Q: A phenylalanine sits in a loop of the target, a DUF4352 domain-containing protein from Pseudomonadota, at a site that also spans strand and helix. What suits a nanobody there?

The target is: MRWRSAIALLVLVPCTMAAVGWRDLRELRRGLELQAIDVAAAGTADGTANGAADAAANGGANYNDARIELVGLRAIPFEPGLPEDRTFLRARLVVEPQHPNTQWLDCTIRVVDFAGRAWTDIDPVPRLVRRTLARPGEAEGTGCKGLAVTQAKPGSKVVIDAYYLVPRRVLDDLHVTMSTMDGRPAYLRFPKSPAQ

The starting nanobody is: QWQLVESGGGLVQAGGSLRLSCTASGFTYPIDLMGWYRQTAGNEREWVAFINTGGDTEYADSVKGRFTISRDNAKNTVYLQMNSLKPEDTAVYYCAALIVYDILKPRLGFMYWGQGTPVTVSS

Structure prediction before any mutation:
């Protein structure tokens, strides 16, 4: 074995392994980092004709081959017992899938505050809470993992209701997020709640 | 401006009945949920019953089958019919009004309290 080939292996191999390793770690880190798709508030228009502007104007976005819109975020301070430091929250979304899609089986809808604390949906929810958070005559929505979403015909609209129990003090600092396993690392981030 | 006016409290013997009422006025938003809490000395307020505008009701386990809540939406009035009263039902009964908070549309959603009406059940 020639000594020049041995020196080249001792220098080039560690350098290439370090460069490859750093690239692999960077790509892994990027894959682990969630990438928000910010949805603009309904009724706000910025005048751009691109796809993001269209989502902004309607308060929705395209994700996971569906149009998704947050249409309600209602709260009622009801908890058996005192003092009342918790509130029930209902997020209502409308999903318009382009095709039947089993990716919705891994759907996750969360509420998140500015500190990064997250709450997952709860079940069961007291019947009085569900019906009080509903508007008069409003049909109850389904879960986002259910057959209504996964088997929806193209162009149909599926109403999703998700319920949460959150501290009352965070109501002004919440936003809704949605993701599916196959849509990650991208996820939807709907507008923050309006200021007080 | 807003008011919750309770009536119907008093003294009654065990096994007896009382009917509480509470009338809401001066609210700028529809009241989504009305009902009752109660409090004994030295204890936290205890939920008793609620009713929404659609007539859906829920009761605490301690009062199920004995108390009936009802609502007249036109009068913004809630009633609590309390039957088969026990000494343990002795408390100050508070009317509560709840307004749903719509986070996507700026408005305040709060729980409002009446001043309370005392109920005493003697043995």
């Amino acid at each position: 074995m020639r000594w020049r080939s041995a020196i080249a292996l001792l220098v080039l191999v560690p350098c290439t392994m370090a460069a490859v390793g750093w690239r692999d770690l960077r790509e892994l880190r990027r894959g682990l980092e969630l990438q928000a798709i910010d949805v603009a508030a309904a009724g706000t228009a910025d005048g751009t004709a691109n796809g993001a502007a269209d989502a902004a104007a309607n308060g929705g976005a395209n994700y996971n081959d569906a149009r998704i819109e947050l249409v309600g975020l209602r709260a009622i301070p009801f908890e058996p017992g005192l003092p009342e430091d918790r509130t029930f929250l209902r997020a209502r979304l409308v999903v318009e899938p382009q095709h039947p899609n089993t990716q919705w089986l891994d759907c996750t809808i969360r509420v998140v505050d500015f500190a990064g604390r997250a709450w997952t949906d709860i079940d069961p929810v007291p019947r009085l809470v569900r019906r009080t958070l509903a508007r008069p005559g409003e049909a109850e929505g389904t879960g986002c993992k259910g057959l209504a979403v996964t088997q929806a015909k193209p162009g149909s609209k599926v109403v999703i209701d998700a319920y949460y129990l959150v501290p009352r003090r965070v109501l002004d600092d919440l936003h809704v997020t949605m993701s599916t396993m196959d849509g990650r690392p991208a996820y939807l981030r709907f507008p923050k709640s309006p200021a007080q | 401006q807003w008011q919750l006016v309770e009536s119907g409290g008093g003294l009654v013997q065990a096994g007896g009945s009382l009917r509480l009422s509470c009338t809401a006025s001066g609210f700028t938003y529809p009241i989504d949920l009305m009902g009752w809490y109660r409090q004994t000395a030295g204890n936290e307020r205890e939920w008793v019953a609620f009713i929404n505008t659609g007539g859906d009701t829920e009761y605490a386990d301690s009062v199920k089958g004995r108390f009936t809540i009802s609502r007249d939406n036109a009068k913004n009035t809630v009633y609590l019919q309390m039957n088969s009263l026990k000494p343990e039902d002795t408390a100050v009964y508070y009317c509560a009004a709840l307004i749903v908070y719509d986070i996507l549309k700026p408005r305040l959603g709060f729980m409002y309290w009446g001043q309370g009406t005392p109920v005493t059940v003697s043995s």

A: That residue is the target's F78, with the L70 to I76 strand on one side and the helical R127, L128, R131 and T132 on the other. All structures and outcomes here are predictions, with no experiment behind them. Numbering is sequential along each chain and follows no antibody scheme.

Q: What does V to L at position 100, in the binder's CDR3, do?

A: V100 rests against the target's R74 and I76. The modelled interface is about as good, so valine stays. Leucine reaches target I76, T132 and L133, while binder D102 loses its salt bridge to R135, perhaps offsetting any gain.

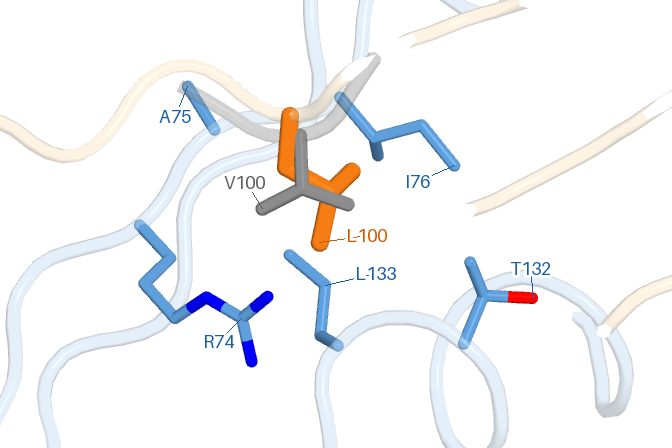
V to L at position 100, with the old side chain gray, the new one orange and target residues, including R74, I76, T132 and L133, blue. The close-ups each come from a single predicted structure, whose polar contacts are dashed; the description keeps to bonds found in a majority of the models.

Q: And D to Y at position 56, in CDR2?

A: D56 forms salt bridges with target R127 and R131. Predicted binding hardly changes, and the mutation is dropped. Tyrosine lies against both arginines, so packing may substitute for charge pairing.

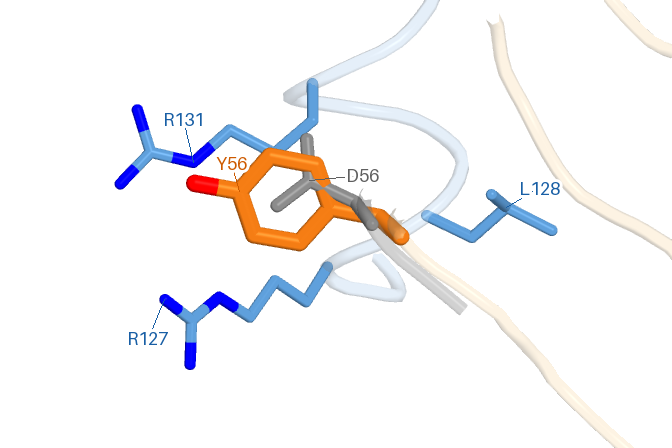
D to Y at position 56, beside target R127 and R131.

Q: What about F to G at position 110, in CDR3?

A: F110 only grazes target P77 and R168. The modelled interface improves, making this the best design so far. Glycine still brushes P77, and binder Y101 now meets that proline while losing a hydrogen bond to target D172. Removing the ring may let the loop settle.

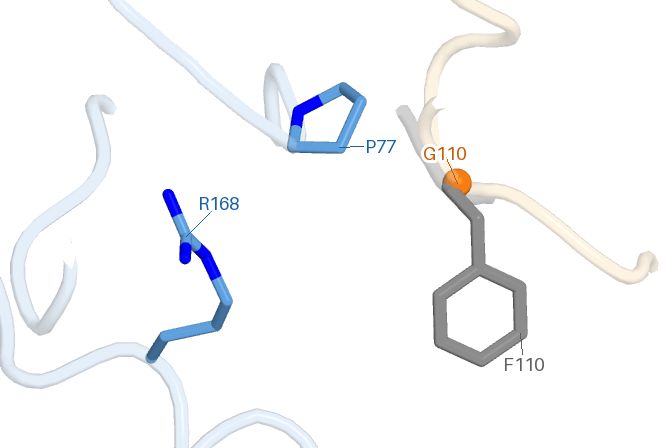
F to G at position 110, near target P77 and R168.

Q: How does V to W at position 100 fare?

A: Here valine contacts target R74. The mutation is computed to be strongly unfavorable. Tryptophan adds target L133 and R135, and binder D102 loses its salt bridge. Leucine loses that bridge without penalty, so bulk is the likelier problem.

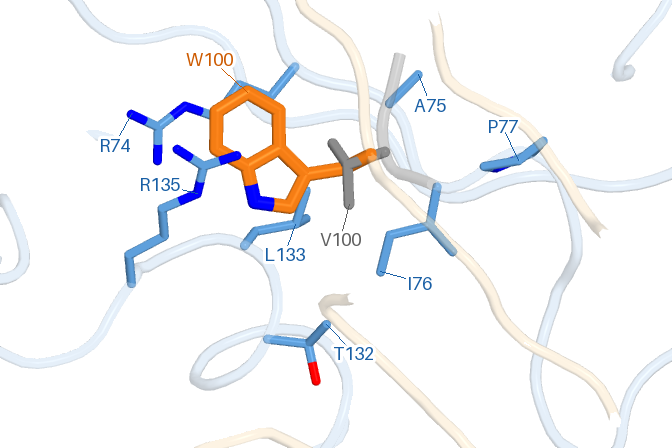
V to W at position 100, among target R74, L133 and R135.

Q: Suppose a round combines L to W at position 33, F to V at position 50 and D to L at position 56?

A: L33, in CDR1, touches target L128 and T132; in CDR2, F50 meets target P80 and D56 pairs with R131. This variant is predicted to bind far worse. It has no reliable pose, so contacts cannot identify the cause.

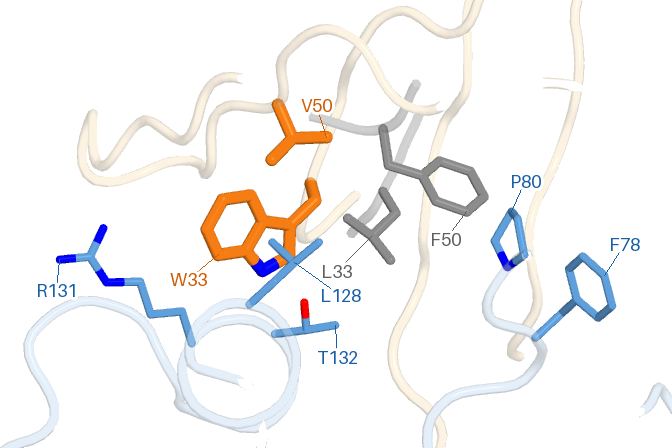
L to W at position 33 and F to V at position 50, with target F78, P80, L128 and T132.

Q: And L to D at position 33 with I to Q at position 103?

A: L33 lies on the target helix. I103, in CDR3, makes a backbone hydrogen bond with target L73 and nestles among L73, L171 and S193. The pair is predicted to destabilize the complex severely, leaving no trustworthy placement. Polar groups probably suit these greasy surfaces poorly, though neither mutation is isolated.

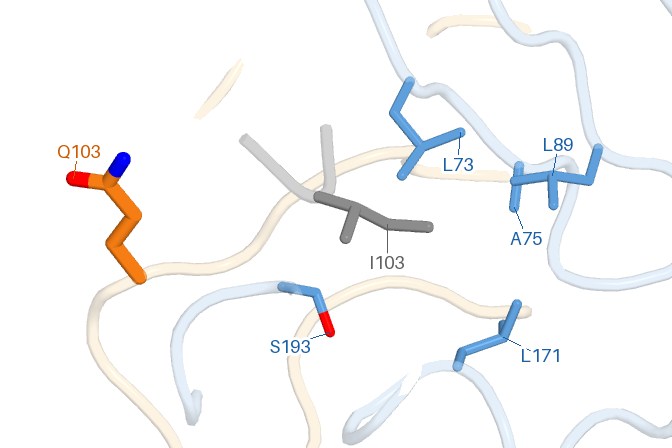
I to Q at position 103, overlaid on the earlier design's pose, near target L73, L171 and S193.

Q: What of I to L at position 103 with L to H at position 108?

A: I103 has those same partners, while L108, also in CDR3, has no lasting contact. The modelled interface holds level, and neither mutation is kept. Leucine preserves the backbone bond and the packing against target L73 and L171, likely enough to replace isoleucine. Histidine just skims target Q196.

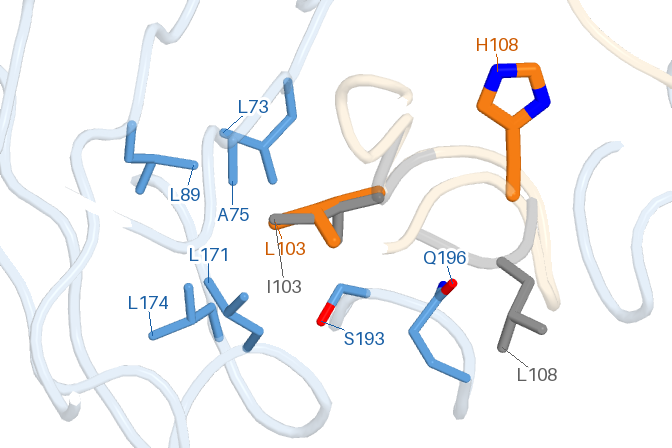
I to L at position 103 and L to H at position 108, with target L73, L171 and Q196.

Q: What does L to S at position 33 do alone?

A: Leucine covers target L128 and T132. With serine, the modelled interface deteriorates. Serine hydrogen-bonds to T132, but binder N52 loses its own bond there and leucine's packing disappears, suggesting that nonpolar bulk matters here.

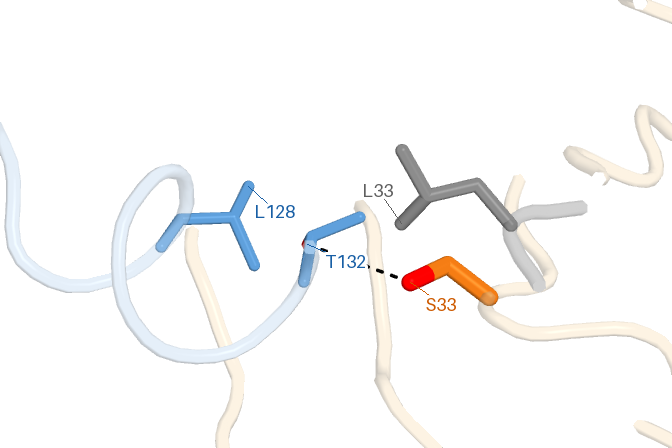
L to S at position 33, beside target L128 and T132.

Q: And G to E at position 110?

A: Glycine lightly touches target P77. The mutation is computed to be unfavorable. Glutamate adds no contact, and binder Y101 comes off P77. As with phenylalanine, a side chain here may keep the loop from settling.

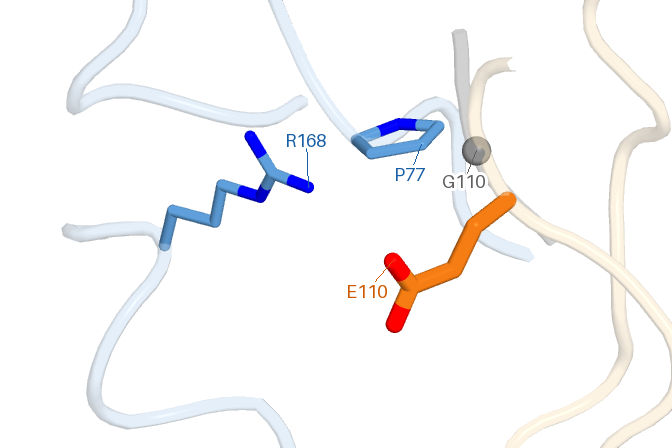
G to E at position 110, near target P77 and R168.

Q: How about Y to R at position 101 with D to N at position 102?

A: In CDR3, Y101 bonds to the backbone of target A75 and lies against A75, P77 and L171; D102 pairs with target R74 and R135. Predicted binding is far worse. Arginine keeps the backbone bond and pairs with target D172 but gives up packing on A75 and P77, while asparagine loses both salt bridges. Either loss could be responsible.

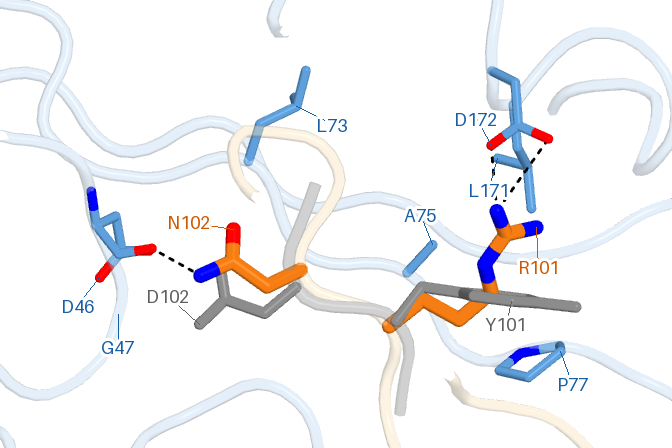
Y to R at position 101 and D to N at position 102, with target A75, P77, L171 and D172.

Q: What comes of L to V at position 98 with M to T at position 111?

A: Both CDR3 residues touch target F78, and L98 also meets P77. The pair is predicted to stabilize the complex and joins the best design so far. Valine contacts target I76 and P77, threonine hydrogen-bonds to the P77 backbone, and binder L33 gains I76 and F78. Together, the smaller side chains may allow a closer fit.

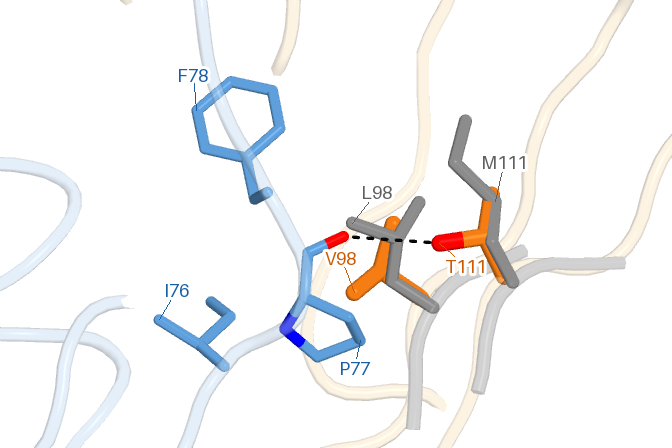
L to V at position 98 and M to T at position 111, beside target I76, P77 and F78.

Q: And I to L at position 103, P to G at position 106 and L to P at position 108?

A: I103 sits against target L73 and S193, while P106 and L108 merely brush target P194 and Q196, respectively. The modelled interface improves, and all three carry forward. Leucine keeps the backbone bond and contacts target L73 and L171; the other two remain peripheral. Some contacts elsewhere vanish, so contacts do not explain the gain; loop shape might.

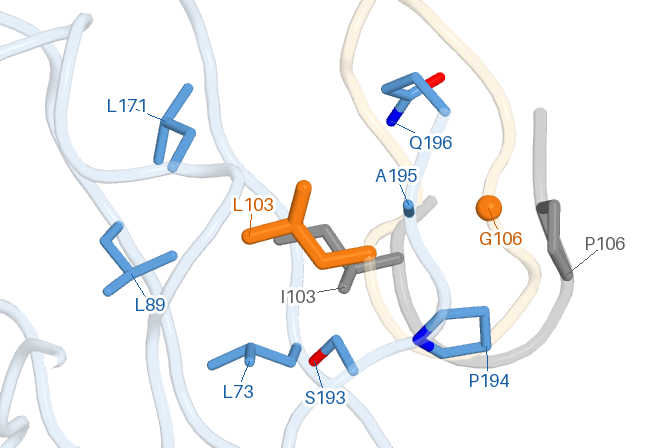
I to L at position 103 and P to G at position 106, with target L73, L171, S193 and P194.

Q: What about T to A at position 57 with V to D at position 98?

A: T57, in CDR2, grazes target R127 and L128; V98 now lies against target I76, P77 and F78. The variant is predicted to bind worse. Alanine has no stable partner, and aspartate retains only P77. Charge against a nonpolar patch is a plausible cause, though it is not isolated.

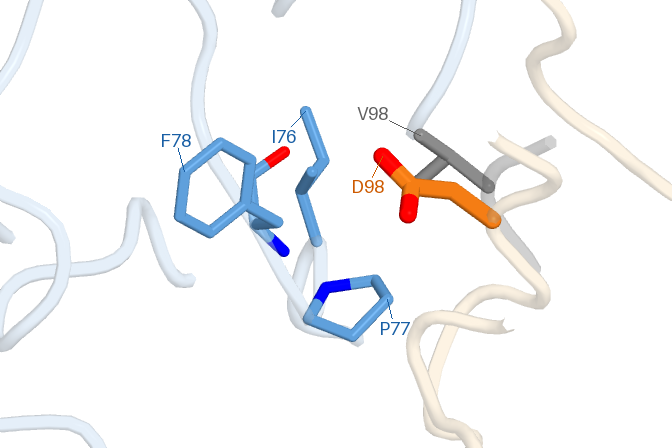
V to D at position 98, beside target I76, P77 and F78.

Q: And K to S at position 105, in CDR3?

A: K105 sits near target R135, another positive charge. The mutation is computed to be neutral, so lysine stays. Serine removes the apparent repulsion and finds no steady partner, suggesting that the repulsion costs little.

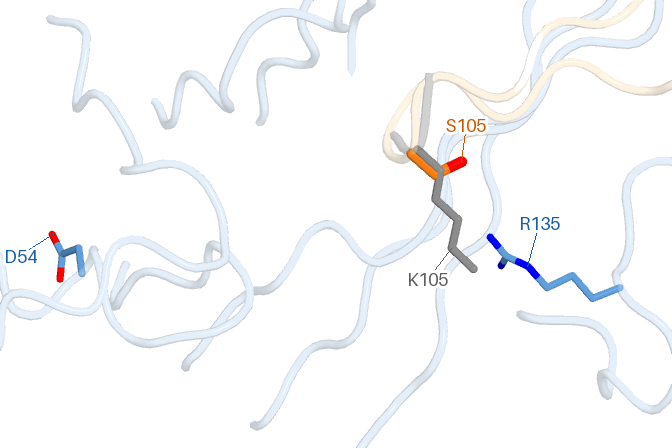
K to S at position 105, near target D54 and R135.

Q: How about L to I at position 103 with P to A at position 108?

A: L103 contacts target L73 and L171, and P108 skims Q196. Predicted binding is essentially unchanged, and the best design so far stands. Isoleucine keeps leucine's partners and alanine has no steady one, so the two isomers look interchangeable.

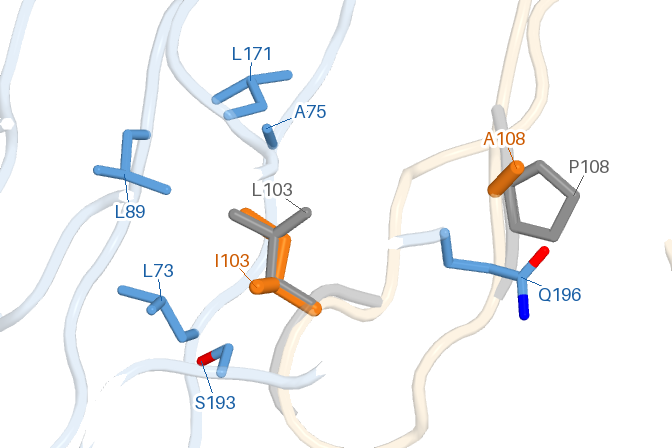
L to I at position 103 and P to A at position 108, with target L73, L171 and Q196.

Q: What does E to L at position 58 do alongside G to I at position 110?

A: E58, in CDR2, leans on target L128, and G110 brushes P77. The modelled interface deteriorates. Leucine adds target P80 and isoleucine gains nothing, while binder V98 loses target I76. Suspicion falls on position 110, given the other side chains seen there, but this round cannot separate the two.

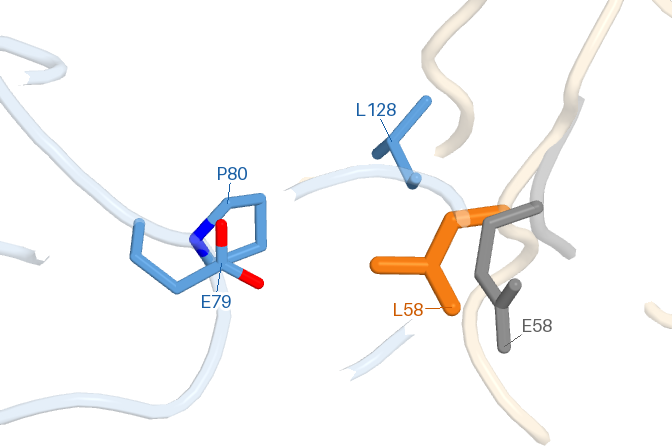
E to L at position 58, near target E79, P80 and L128.

Q: And V to F at position 100 with G to L at position 106?

A: V100 touches target R74 and I76; G106 grazes target P194 to Q196. The pair is predicted to destabilize the complex greatly. Phenylalanine spreads to target A75, T132 and L133 and leucine meets P194, yet binder F50, N52 and V98 each lose packing. As with tryptophan, an oversized ring may be at fault, though leucine could contribute.

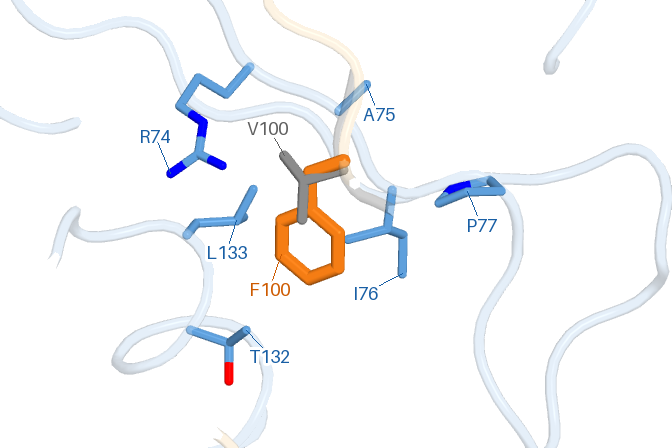
V to F at position 100, among target R74, I76, T132 and L133.

Q: Which design ranks highest overall?

A: The one carrying V98, L103, G106, P108, G110 and T111. It is predicted to bind far better than the start, with a confidently modelled interface.

Its sequence is: QWQLVESGGGLVQAGGSLRLSCTASGFTYPIDLMGWYRQTAGNEREWVAFINTGGDTEYADSVKGRFTISRDNAKNTVYLQMNSLKPEDTAVYYCAAVIVYDLLKGRPGGTYWGQGTPVTVSS

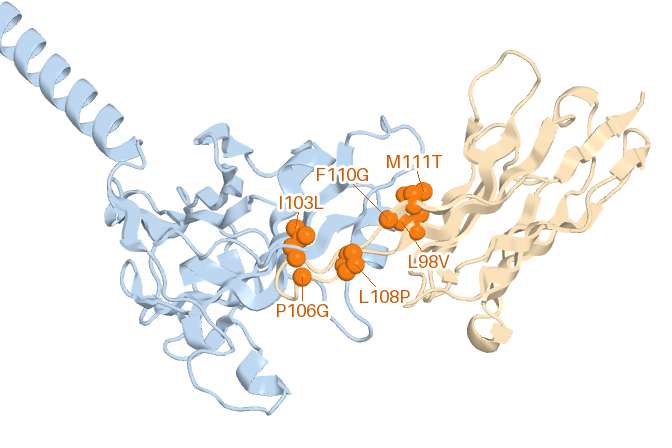
The final complex, with the target pale blue, the binder pale orange and side chains that differ from the start as orange spheres.

Q: What does this target want from a binder?

A: The predictions favor a CDR3 running along the target strand, with binder positions 101 and 103 bonded backbone to backbone with A75 and L73. They favor tyrosine at 101 beside an aspartate paired with target R135, leucine or isoleucine at 103, and L104 lying along the strand. Around target F78 and the helix, binder L33 and F50 supply nonpolar packing, N52 bonds to T132, and position 56 accepts aspartate or tyrosine.

They also favor compact residues: valine or leucine at 100, V98 together with T111, and glycine at 110. They argue against aromatic rings at 100, larger residues at 110, polar replacements at 33 and, less certainly, charge at 98.